Single-residue variants of a minibinder against a DUF6998 domain-containing protein

The target was a bacterial DUF6998 domain-containing protein, with the sequence: MSASEAYRQYQEAVAACKCIFARGGNVTGDYGEHLVKQLYGGELLPNSHKSADVRLGDGTLLQVKTRVNKTQLGGIRSWDFDYLIGIQLNDDAEVMLAVRVPVDVCRQIAGYASHDNKFVIHLNGVLLKTPGVENVTEEFRQCNP

The starting binder had the sequence: MSEDQIKNMGLRASNYMKYKQEENPELKDEFSYKEIVEQIEMSLKATGIDPKTVKIDKKLARKVTKEMLALLKENRDN

Structure prediction before any mutation:
Amino acid sequence: MSASEAYRQYQEAVAACKCIFARGGNVTGDYGEHLVKQLYGGELLPNSHKSADVRLGDGTLLQVKTRVNKTQLGGIRSWDFDYLIGIQLNDDAEVMLAVRVPVDVCRQIAGYASHDNKFVIHLNGVLLKTPGVENVTEEFRQCNP
Amino acid sequence: MSEDQIKNMGLRASNYMKYKQEENPELKDEFSYKEIVEQIEMSLKATGIDPKTVKIDKKLARKVTKEMLALLKENRDN
């Protein structure tokens, strides 16, 4: 396969994602938000919202963080949400691990990266043992076989 | 300082250590005194406690570091 053929296939895949779920420049993040909407319902918030990505019918606000093959959820810069939804995907877009974390738990346990003025949480076994953290991996798998 | 507060401070510190180690995998599980104090102060603020009202000293820093190290080890063993 030539470099130009590979690039063309990439552009076709991007177009397909935009047709189905993608709405911005971060396809992975947009996919995670799509999975959350499929599982929990609700409406996607505009990209200009400071902290939340999804609002549920009862007004509950969700921040969604999605990573491929990585445990570090992206930086948290504002606490204007009710729950963090963390999703780890593999290279085949399978959900390897997903959690739902109340914002108060996030605030108690997130590491503080002072140079970047952001908070960080890792999606790992220690997080799963933390009181208040819900493992929702199977729910996402069943909703998105 | 309660046992639960120390555990949460250790967990916060472990999350920041992991963050640094993803950027620099060769870093040891070790913070400077200033770094551990920053995590303690942020933990106090998160629970509504003004850090200026708490004596943050080397004894507290060692307790939080010990908890952080236990959590980092547990994470690697799982």
């Amino acid at each position: 396969m030539s470099a130009s053929e590979a690039y063309r296939q990439y552009q076709e895949a991007v177009a397909a994602c935009k047709c189905i779920f993608a709405r911005g420049g971060n396809v992975t993040g947009d996919y995670g938000e799509h999975l959350v909407k499929q599982l929990y319902g609700g409406e996607l918030l505009p990209n200009s919202h400071k902290s939340a990505d999804v609002r549920l019918g009862d007004g509950t606000l969700l921040q969604v963080k999605t990573r491929v093959n990585k445990t570090q959820l992206g930086g948290i810069r504002s606490w204007d949400f009710d729950y963090l939804i963390g999703i780890q995907l593999n290279d085949d877009a399978e959900v390897m691990l997903a959690v739902r974390v109340p914002v108060d738990v996030c605030r108690q346990i997130a590491g503080y990266a002072s140079h970047d003025n952001k908070f960080v949480i890792h999606l790992n076994g220690v997080l799963l043992k933390t009181p208040g953290v819900e493992n929702v991996t199977e729910e996402f798998r069943q909703c998105n076989p | 300082m309660s046992e639960d507060q120390i555990k949460n401070m250790g967990l916060r510190a472990s999350n920041y250590m992991k963050y640094k180690q993803e950027e620099n995998p060769e870093l040891k599980d070790e913070f400077s005194y200033k770094e551990i104090v920053e995590q303690i102060e942020m933990s106090l603020k998160a629970t509504g406690i003004d850090p200026k009202t708490v004596k943050i000293d080397k004894k507290l820093a060692r307790k939080v570091t010990k908890e952080m190290l236990a959590l980092l080890k547990e994470n690697r063993d799982n």

All structures and binding effects described here were predicted, and none was measured.

Round 1 put isoleucine in place of Leu11 in the binder's first helix, and the predicted consequence was stronger binding than in the starting design. Leucine had rested against target Ile109. Isoleucine kept that contact and also reached target Val126, suggesting that its shape better suited this hydrophobic patch between two target helices. Elsewhere, binder Asn15 gained contact with target Ile121, while binder Glu22 and Glu74 lost contacts with target Thr71 and Val126, respectively. The variant became the reference, the best design so far and the basis for subsequent changes.

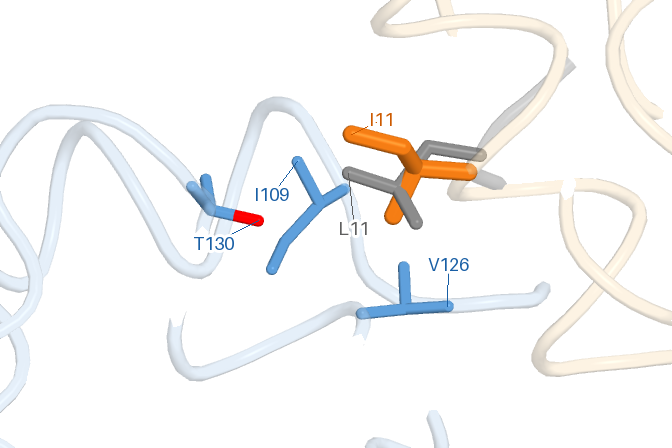
Isoleucine in place of binder Leu11, with the old side chain in gray, the new one in orange, and target Ile109, Val126 and Thr130 in blue. Dashes in these pictures mark polar contacts in a single prediction; the text counts only contacts that most of the models share.

In round 2, leucine in place of Gln39, in the second helix, was predicted to make a far looser binder than the reference. Glutamine had lain against Tyr112, in a target strand, and formed a hydrogen bond to its backbone. The variant could not be placed reliably on the target, so its contacts were unknown. A leucine side chain cannot form that bond, which may explain the result.

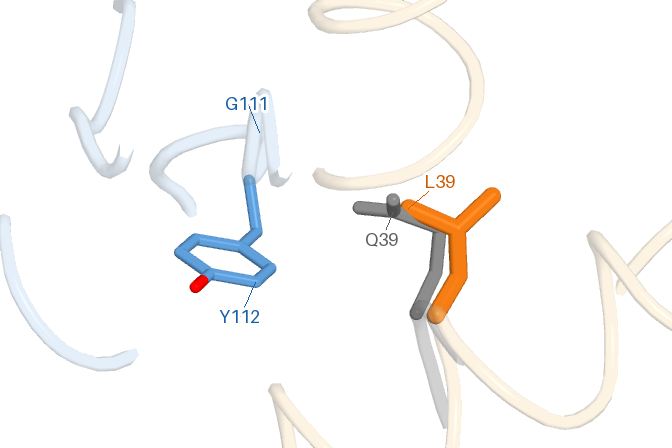
Leucine in place of binder Gln39, overlaid on the reference pose beside target Gly111 and Tyr112.

In round 3, isoleucine in place of Asn15, in the binder's first helix, appeared to leave the modelled affinity far lower. Asparagine had hydrogen-bonded to the backbone of target Ile109 and His122. Isoleucine instead packed against those residues and target Val126 and Leu127, and the binder shifted, drawing its Tyr16 away from target Gly111 and Tyr112. Added hydrophobic contact was apparently a poor substitute for a side chain that could pair with the target backbone.

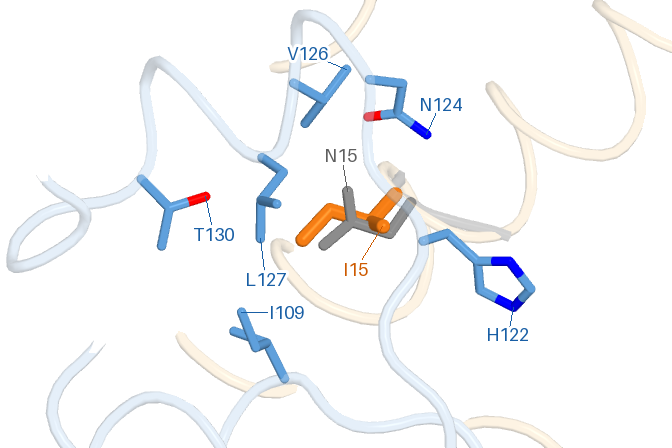
Isoleucine in place of binder Asn15, with the reference overlaid on the new pose near target Ile109, His122, Val126 and Leu127.

Round 4 placed tyrosine at binder position 11 instead of isoleucine, and the computed affinity turned out lower. Tyrosine still touched target Ile109 and Val126 and added a hydrogen bond to target Thr130. However, binder Asn15 lost contact with target Ile121, as did binder Leu71 with target Val126. The large ring may have disturbed its neighbors, and Ile11 was retained.

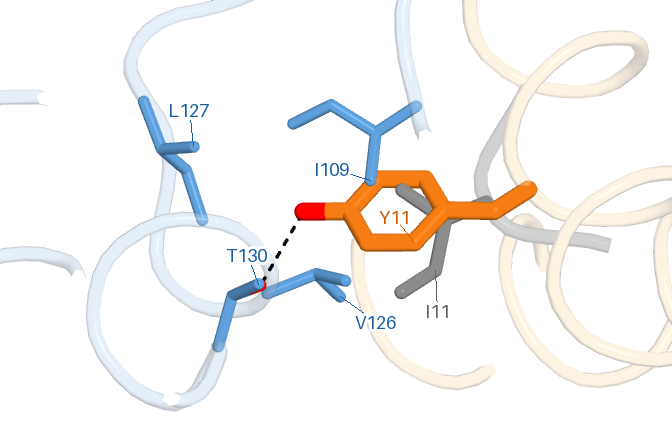
Tyrosine in place of binder Ile11, with target Ile109, Val126, Leu127 and Thr130.

Were valine adopted in place of binder Arg12, as in round 5, the target was expected to be held far more weakly. From the first helix, arginine had hydrogen-bonded to the backbone of target Arg107, Gln108 and Ala110. Valine kept only the packing against target Ile109 and Ala110, and binder Tyr16 lost contact with target Gly111. The missing bonds were not necessarily the cause, since valine also branches close to the backbone, a shape that can suit helices and tight interfaces poorly.

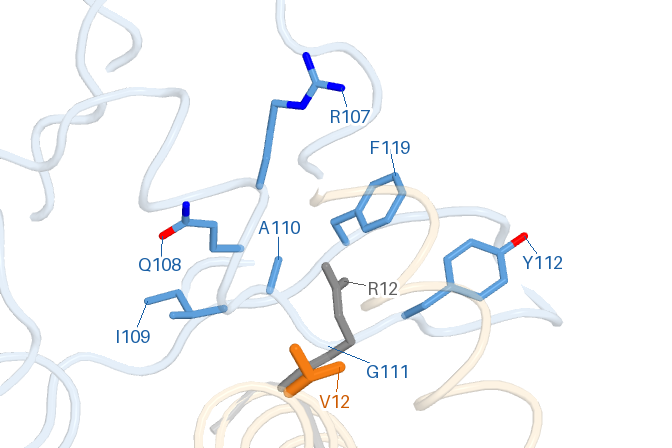
Valine in place of binder Arg12, with target Arg107 through Tyr112 and Phe119.

Round 6 introduced lysine in place of Leu71 in the binder's third helix, with greatly weakened binding as the predicted result. Leucine had been in contact with target Val126, whereas the variant yielded no dependable model of the complex. A charged group was probably ill suited to a position facing this nonpolar side chain.

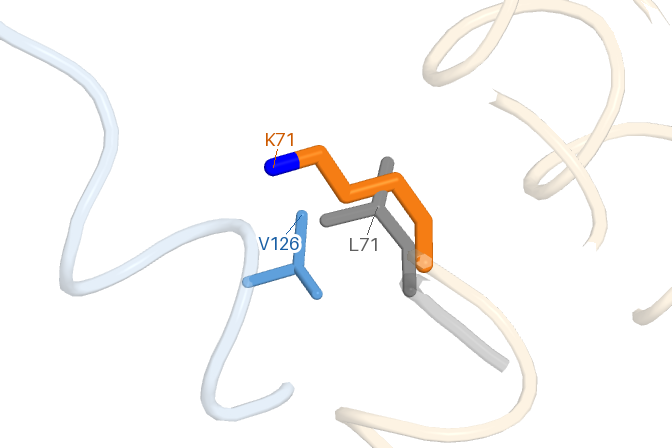
Lysine in place of binder Leu71, with target Val126.

Lysine in place of Met42, tested in round 7, was modelled as a much looser binder. Methionine had extended from the second helix to the aromatic rings of target Tyr112 and Phe119. Lysine kept only the Tyr112 contact, and binder Tyr16 separated from target Gly111, although binder Thr47 now touched target Gln108. Both side chains are long and flexible, so the likely difficulty was bringing a charge onto a hydrophobic surface.

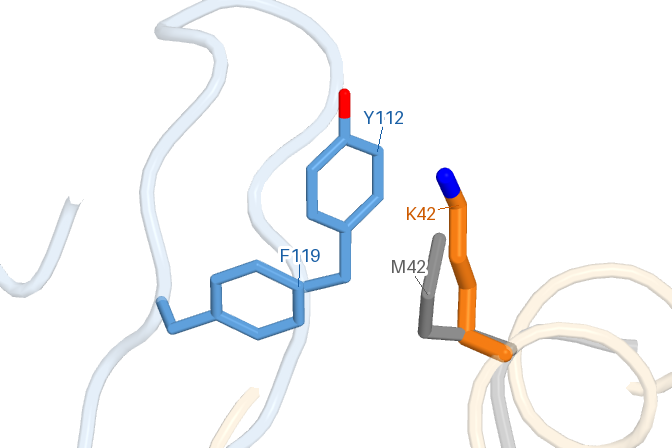
Lysine in place of binder Met42, with target Tyr112 and Phe119.

In round 8, aspartate in place of Glu22, in the binder's first helix, seemed to leave the predicted affinity higher. Glutamate had touched and hydrogen-bonded to target Gln72. Aspartate kept a hydrogen bond there and also bonded to target His122. With the same charge on a shorter, less flexible side chain, it may have presented its carboxylate more favorably to these loop residues. The design carrying Ile11 and Asp22 became the reference.

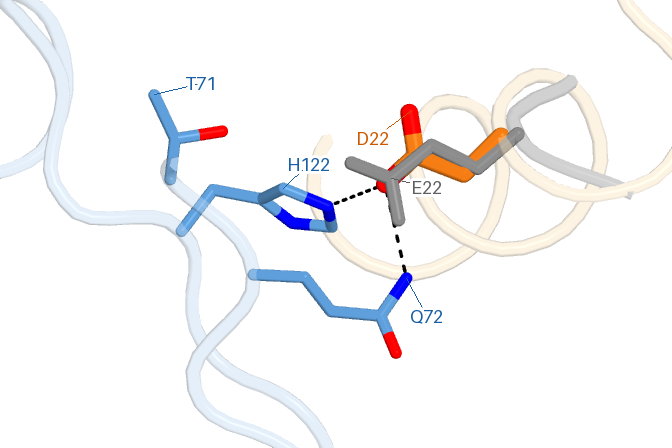
Aspartate in place of binder Glu22, with target Thr71, Gln72 and His122.

With glutamine in place of binder Asn15 in round 9, the computed affinity proved about the same. The longer amide still hydrogen-bonded to the backbone of target His122. It gave up the bond to target Ile109 and the contact with Ile121, but gained a bond to target Asn124. These exchanges may have balanced, and the contrast with isoleucine suggested that an amide mattered more here than its exact reach. The reference kept Asn15.

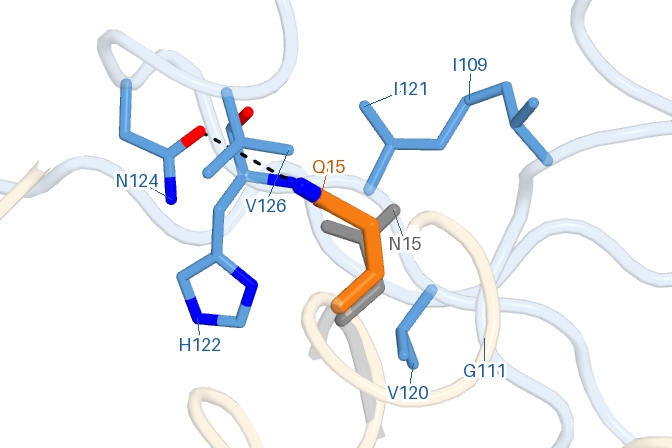
Glutamine in place of binder Asn15, with target Ile109, Ile121, His122 and Asn124.

If asparagine took the place of binder Ala46, as in round 10, the target was predicted to be held more weakly. This second-helix alanine had taken part in a backbone hydrogen bond with target Gln108. Asparagine lost that bond and instead lay against target Arg107, bonding to its backbone. The contacts did not clearly explain the decline, though the position may favor a small residue.

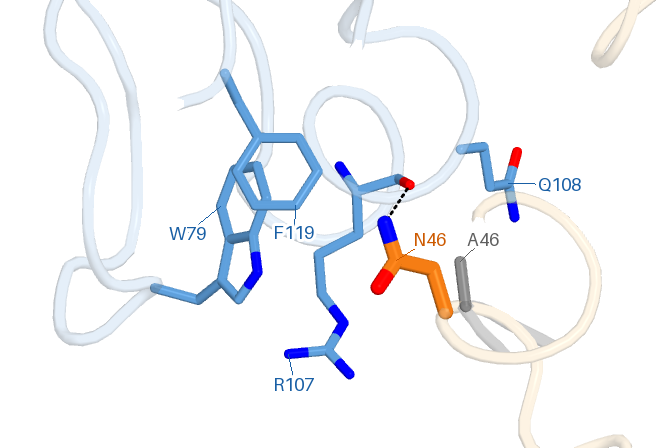
Asparagine in place of binder Ala46, with target Trp79, Arg107, Gln108 and Phe119.

Round 11 put phenylalanine in place of binder Leu71, and the modelled effect was much weaker binding. The ring still met target Val126, but binder Asn15 lost its contact with target Ile121 and a backbone hydrogen bond with His122, while binder Gln39 no longer packed against target Tyr112. These distant losses suggested that the bulkier residue altered how the binder sat on the target.

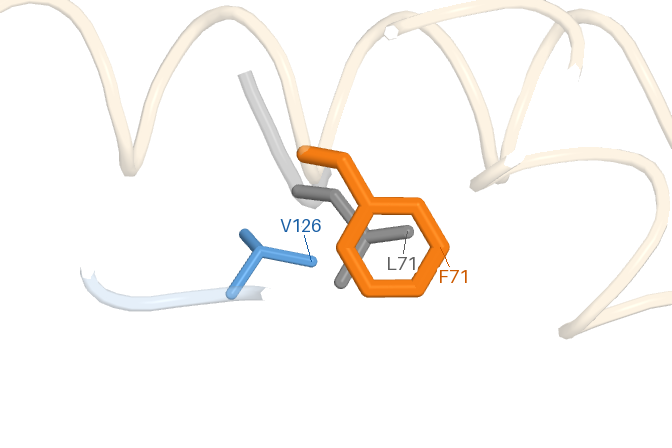
Phenylalanine in place of binder Leu71, with target Val126.

In round 12, aspartate in place of Tyr19, in the first helix, was expected to give a far looser binder. Tyrosine had covered target Gln72, Ala113, Lys118 and Val120 and hydrogen-bonded to Asp116. Aspartate contacted target Gln72, Val120 and His122 but no longer reached the others. Binder Asn15 and Asp22 also lost hydrogen bonding with target His122 and Gln72, respectively. The short acid probably could not replace the broad surface of the ring.

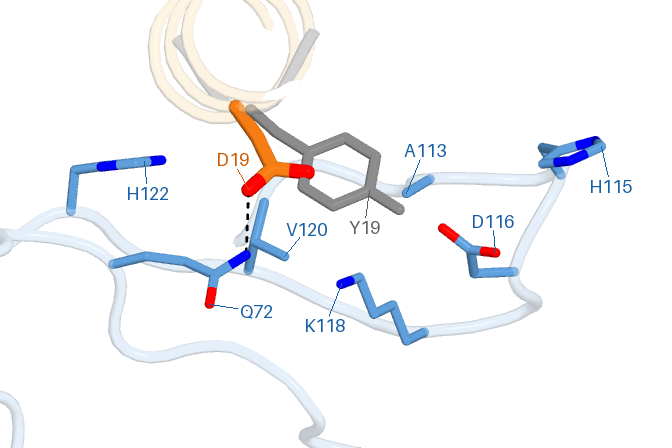
Aspartate in place of binder Tyr19, with target Gln72, Ala113, Asp116, Lys118, Val120 and His122.

Alanine in place of binder Leu71, in round 13, appeared to lower the computed affinity. Alanine still touched target Val126, but presumably covered less of it, and binder Asn15 again lost contact with target Ile121. The penalty was smaller than with lysine or phenylalanine. Together, these variants pointed to a preference for a medium-sized hydrophobic side chain.

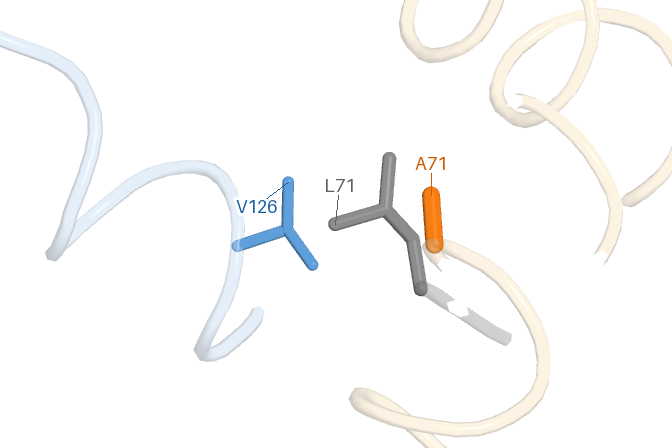
Alanine in place of binder Leu71, with target Val126.

After isoleucine was put in place of binder Asp22 in round 14, the predicted affinity came out far lower. No trustworthy arrangement of the complex emerged, so the new contacts could not be examined. An isoleucine side chain cannot reproduce the hydrogen bonds that aspartate had made to target Gln72 and His122, and it was probably a poor match for this polar site.

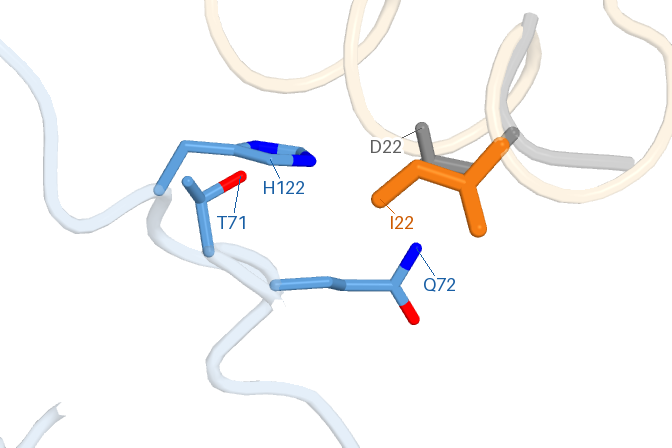
Isoleucine in place of binder Asp22, overlaid on the reference pose beside target Thr71, Gln72 and His122.

Were serine used in place of binder Lys18, as in round 15, the target was expected to be held about equally tightly. Either residue touched target His122 from the first helix. Other contacts were exchanged, with binder Asn8 gaining a hydrogen bond to target Gln108 and binder Tyr19 losing contact with target Gln72. Neither the length nor the charge of lysine seemed essential, and the reference was left unchanged.

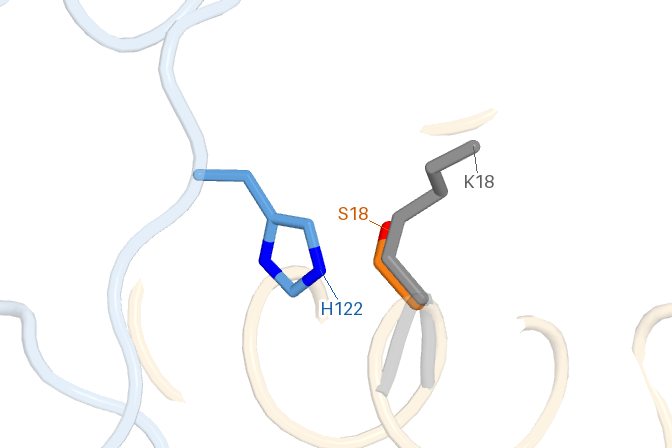
Serine in place of binder Lys18, with target His122.

Round 16 put alanine in place of binder Arg12, and the predicted consequence was stronger binding. The bonds from the arginine side chain disappeared, but alanine packed against target Ile109 and formed a backbone-to-backbone hydrogen bond with it. Binder Asn8 also reached Ile109, and binder Ala46 gained contact with target Trp79 and a backbone hydrogen bond with Arg107. Binder Asn15, Asp22 and Glu38 gave up some hydrogen bonding. Alanine, which is small and favors helices, may have allowed a close fit that neither arginine nor branched valine permitted. The change was carried into the reference.

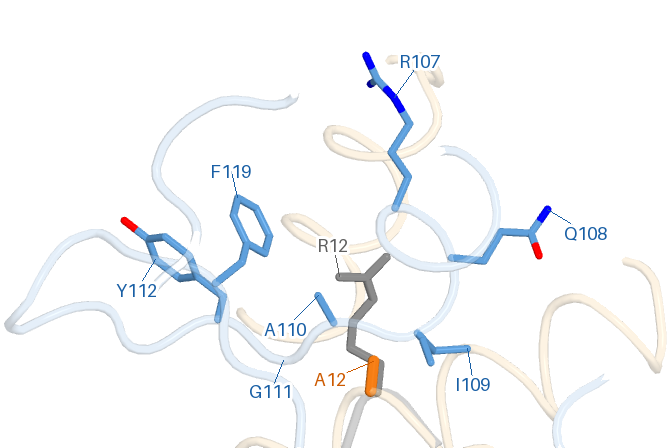
Alanine in place of binder Arg12, with target Arg107 through Tyr112 and Phe119.

In round 17, serine in place of Asn75, in the third helix, was predicted to make the binder neither appreciably tighter nor looser. Asparagine had rested against target Asn124, whereas serine made no consistent contact with the target. That interaction therefore seemed to contribute little, and the change was not kept.

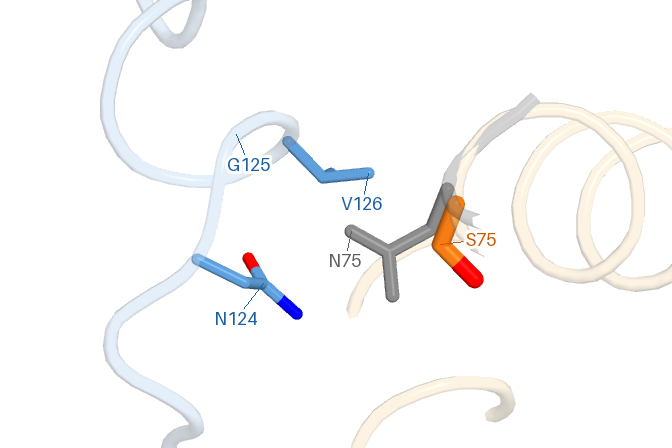
Serine in place of binder Asn75, with target Asn124, Gly125 and Val126.

The best design overall was that of round 16, which combined Ile11, Ala12 and Asp22. It ranked far above the starting design in predicted binding, and its interface was modelled with confidence. Its sequence was: MSEDQIKNMGIAASNYMKYKQDENPELKDEFSYKEIVEQIEMSLKATGIDPKTVKIDKKLARKVTKEMLALLKENRDN

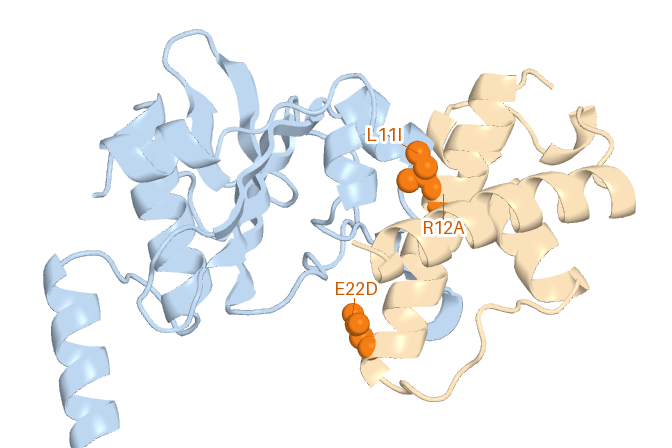
The whole final complex, with the target in pale blue, the binder in pale orange, and side chains that differ from the start as orange spheres.

Taken together, the predictions favored a binder whose first helix fitted closely along the target. On that helix they preferred isoleucine at position 11 against target Ile109 and Val126, alanine at 12 beside the backbone of target Ile109, and an amide at 15 bonding to the backbone of target His122. They also favored tyrosine at 19 across target Ala113, Lys118 and Val120, and a short acid at 22 near target His122. On the binder's other helices, the preferred residues were glutamine at 39 for the backbone of target Tyr112, methionine at 42 against target Tyr112 and Phe119, alanine at 46 near target Trp79, and leucine at 71 against target Val126. Binder positions 18 and 75 tolerated serine.

The predictions argued against nonpolar replacements for the hydrogen-bonding residues at binder positions 15, 22 and 39, and against the charged residues tried at 19, 42 and 71. They also disfavored aromatic rings at 11 and 71, valine at 12, asparagine at 46 and alanine at 71. Additional contacts did not by themselves improve predicted binding, which seemed to depend more on each side chain matching the size and polarity of its site.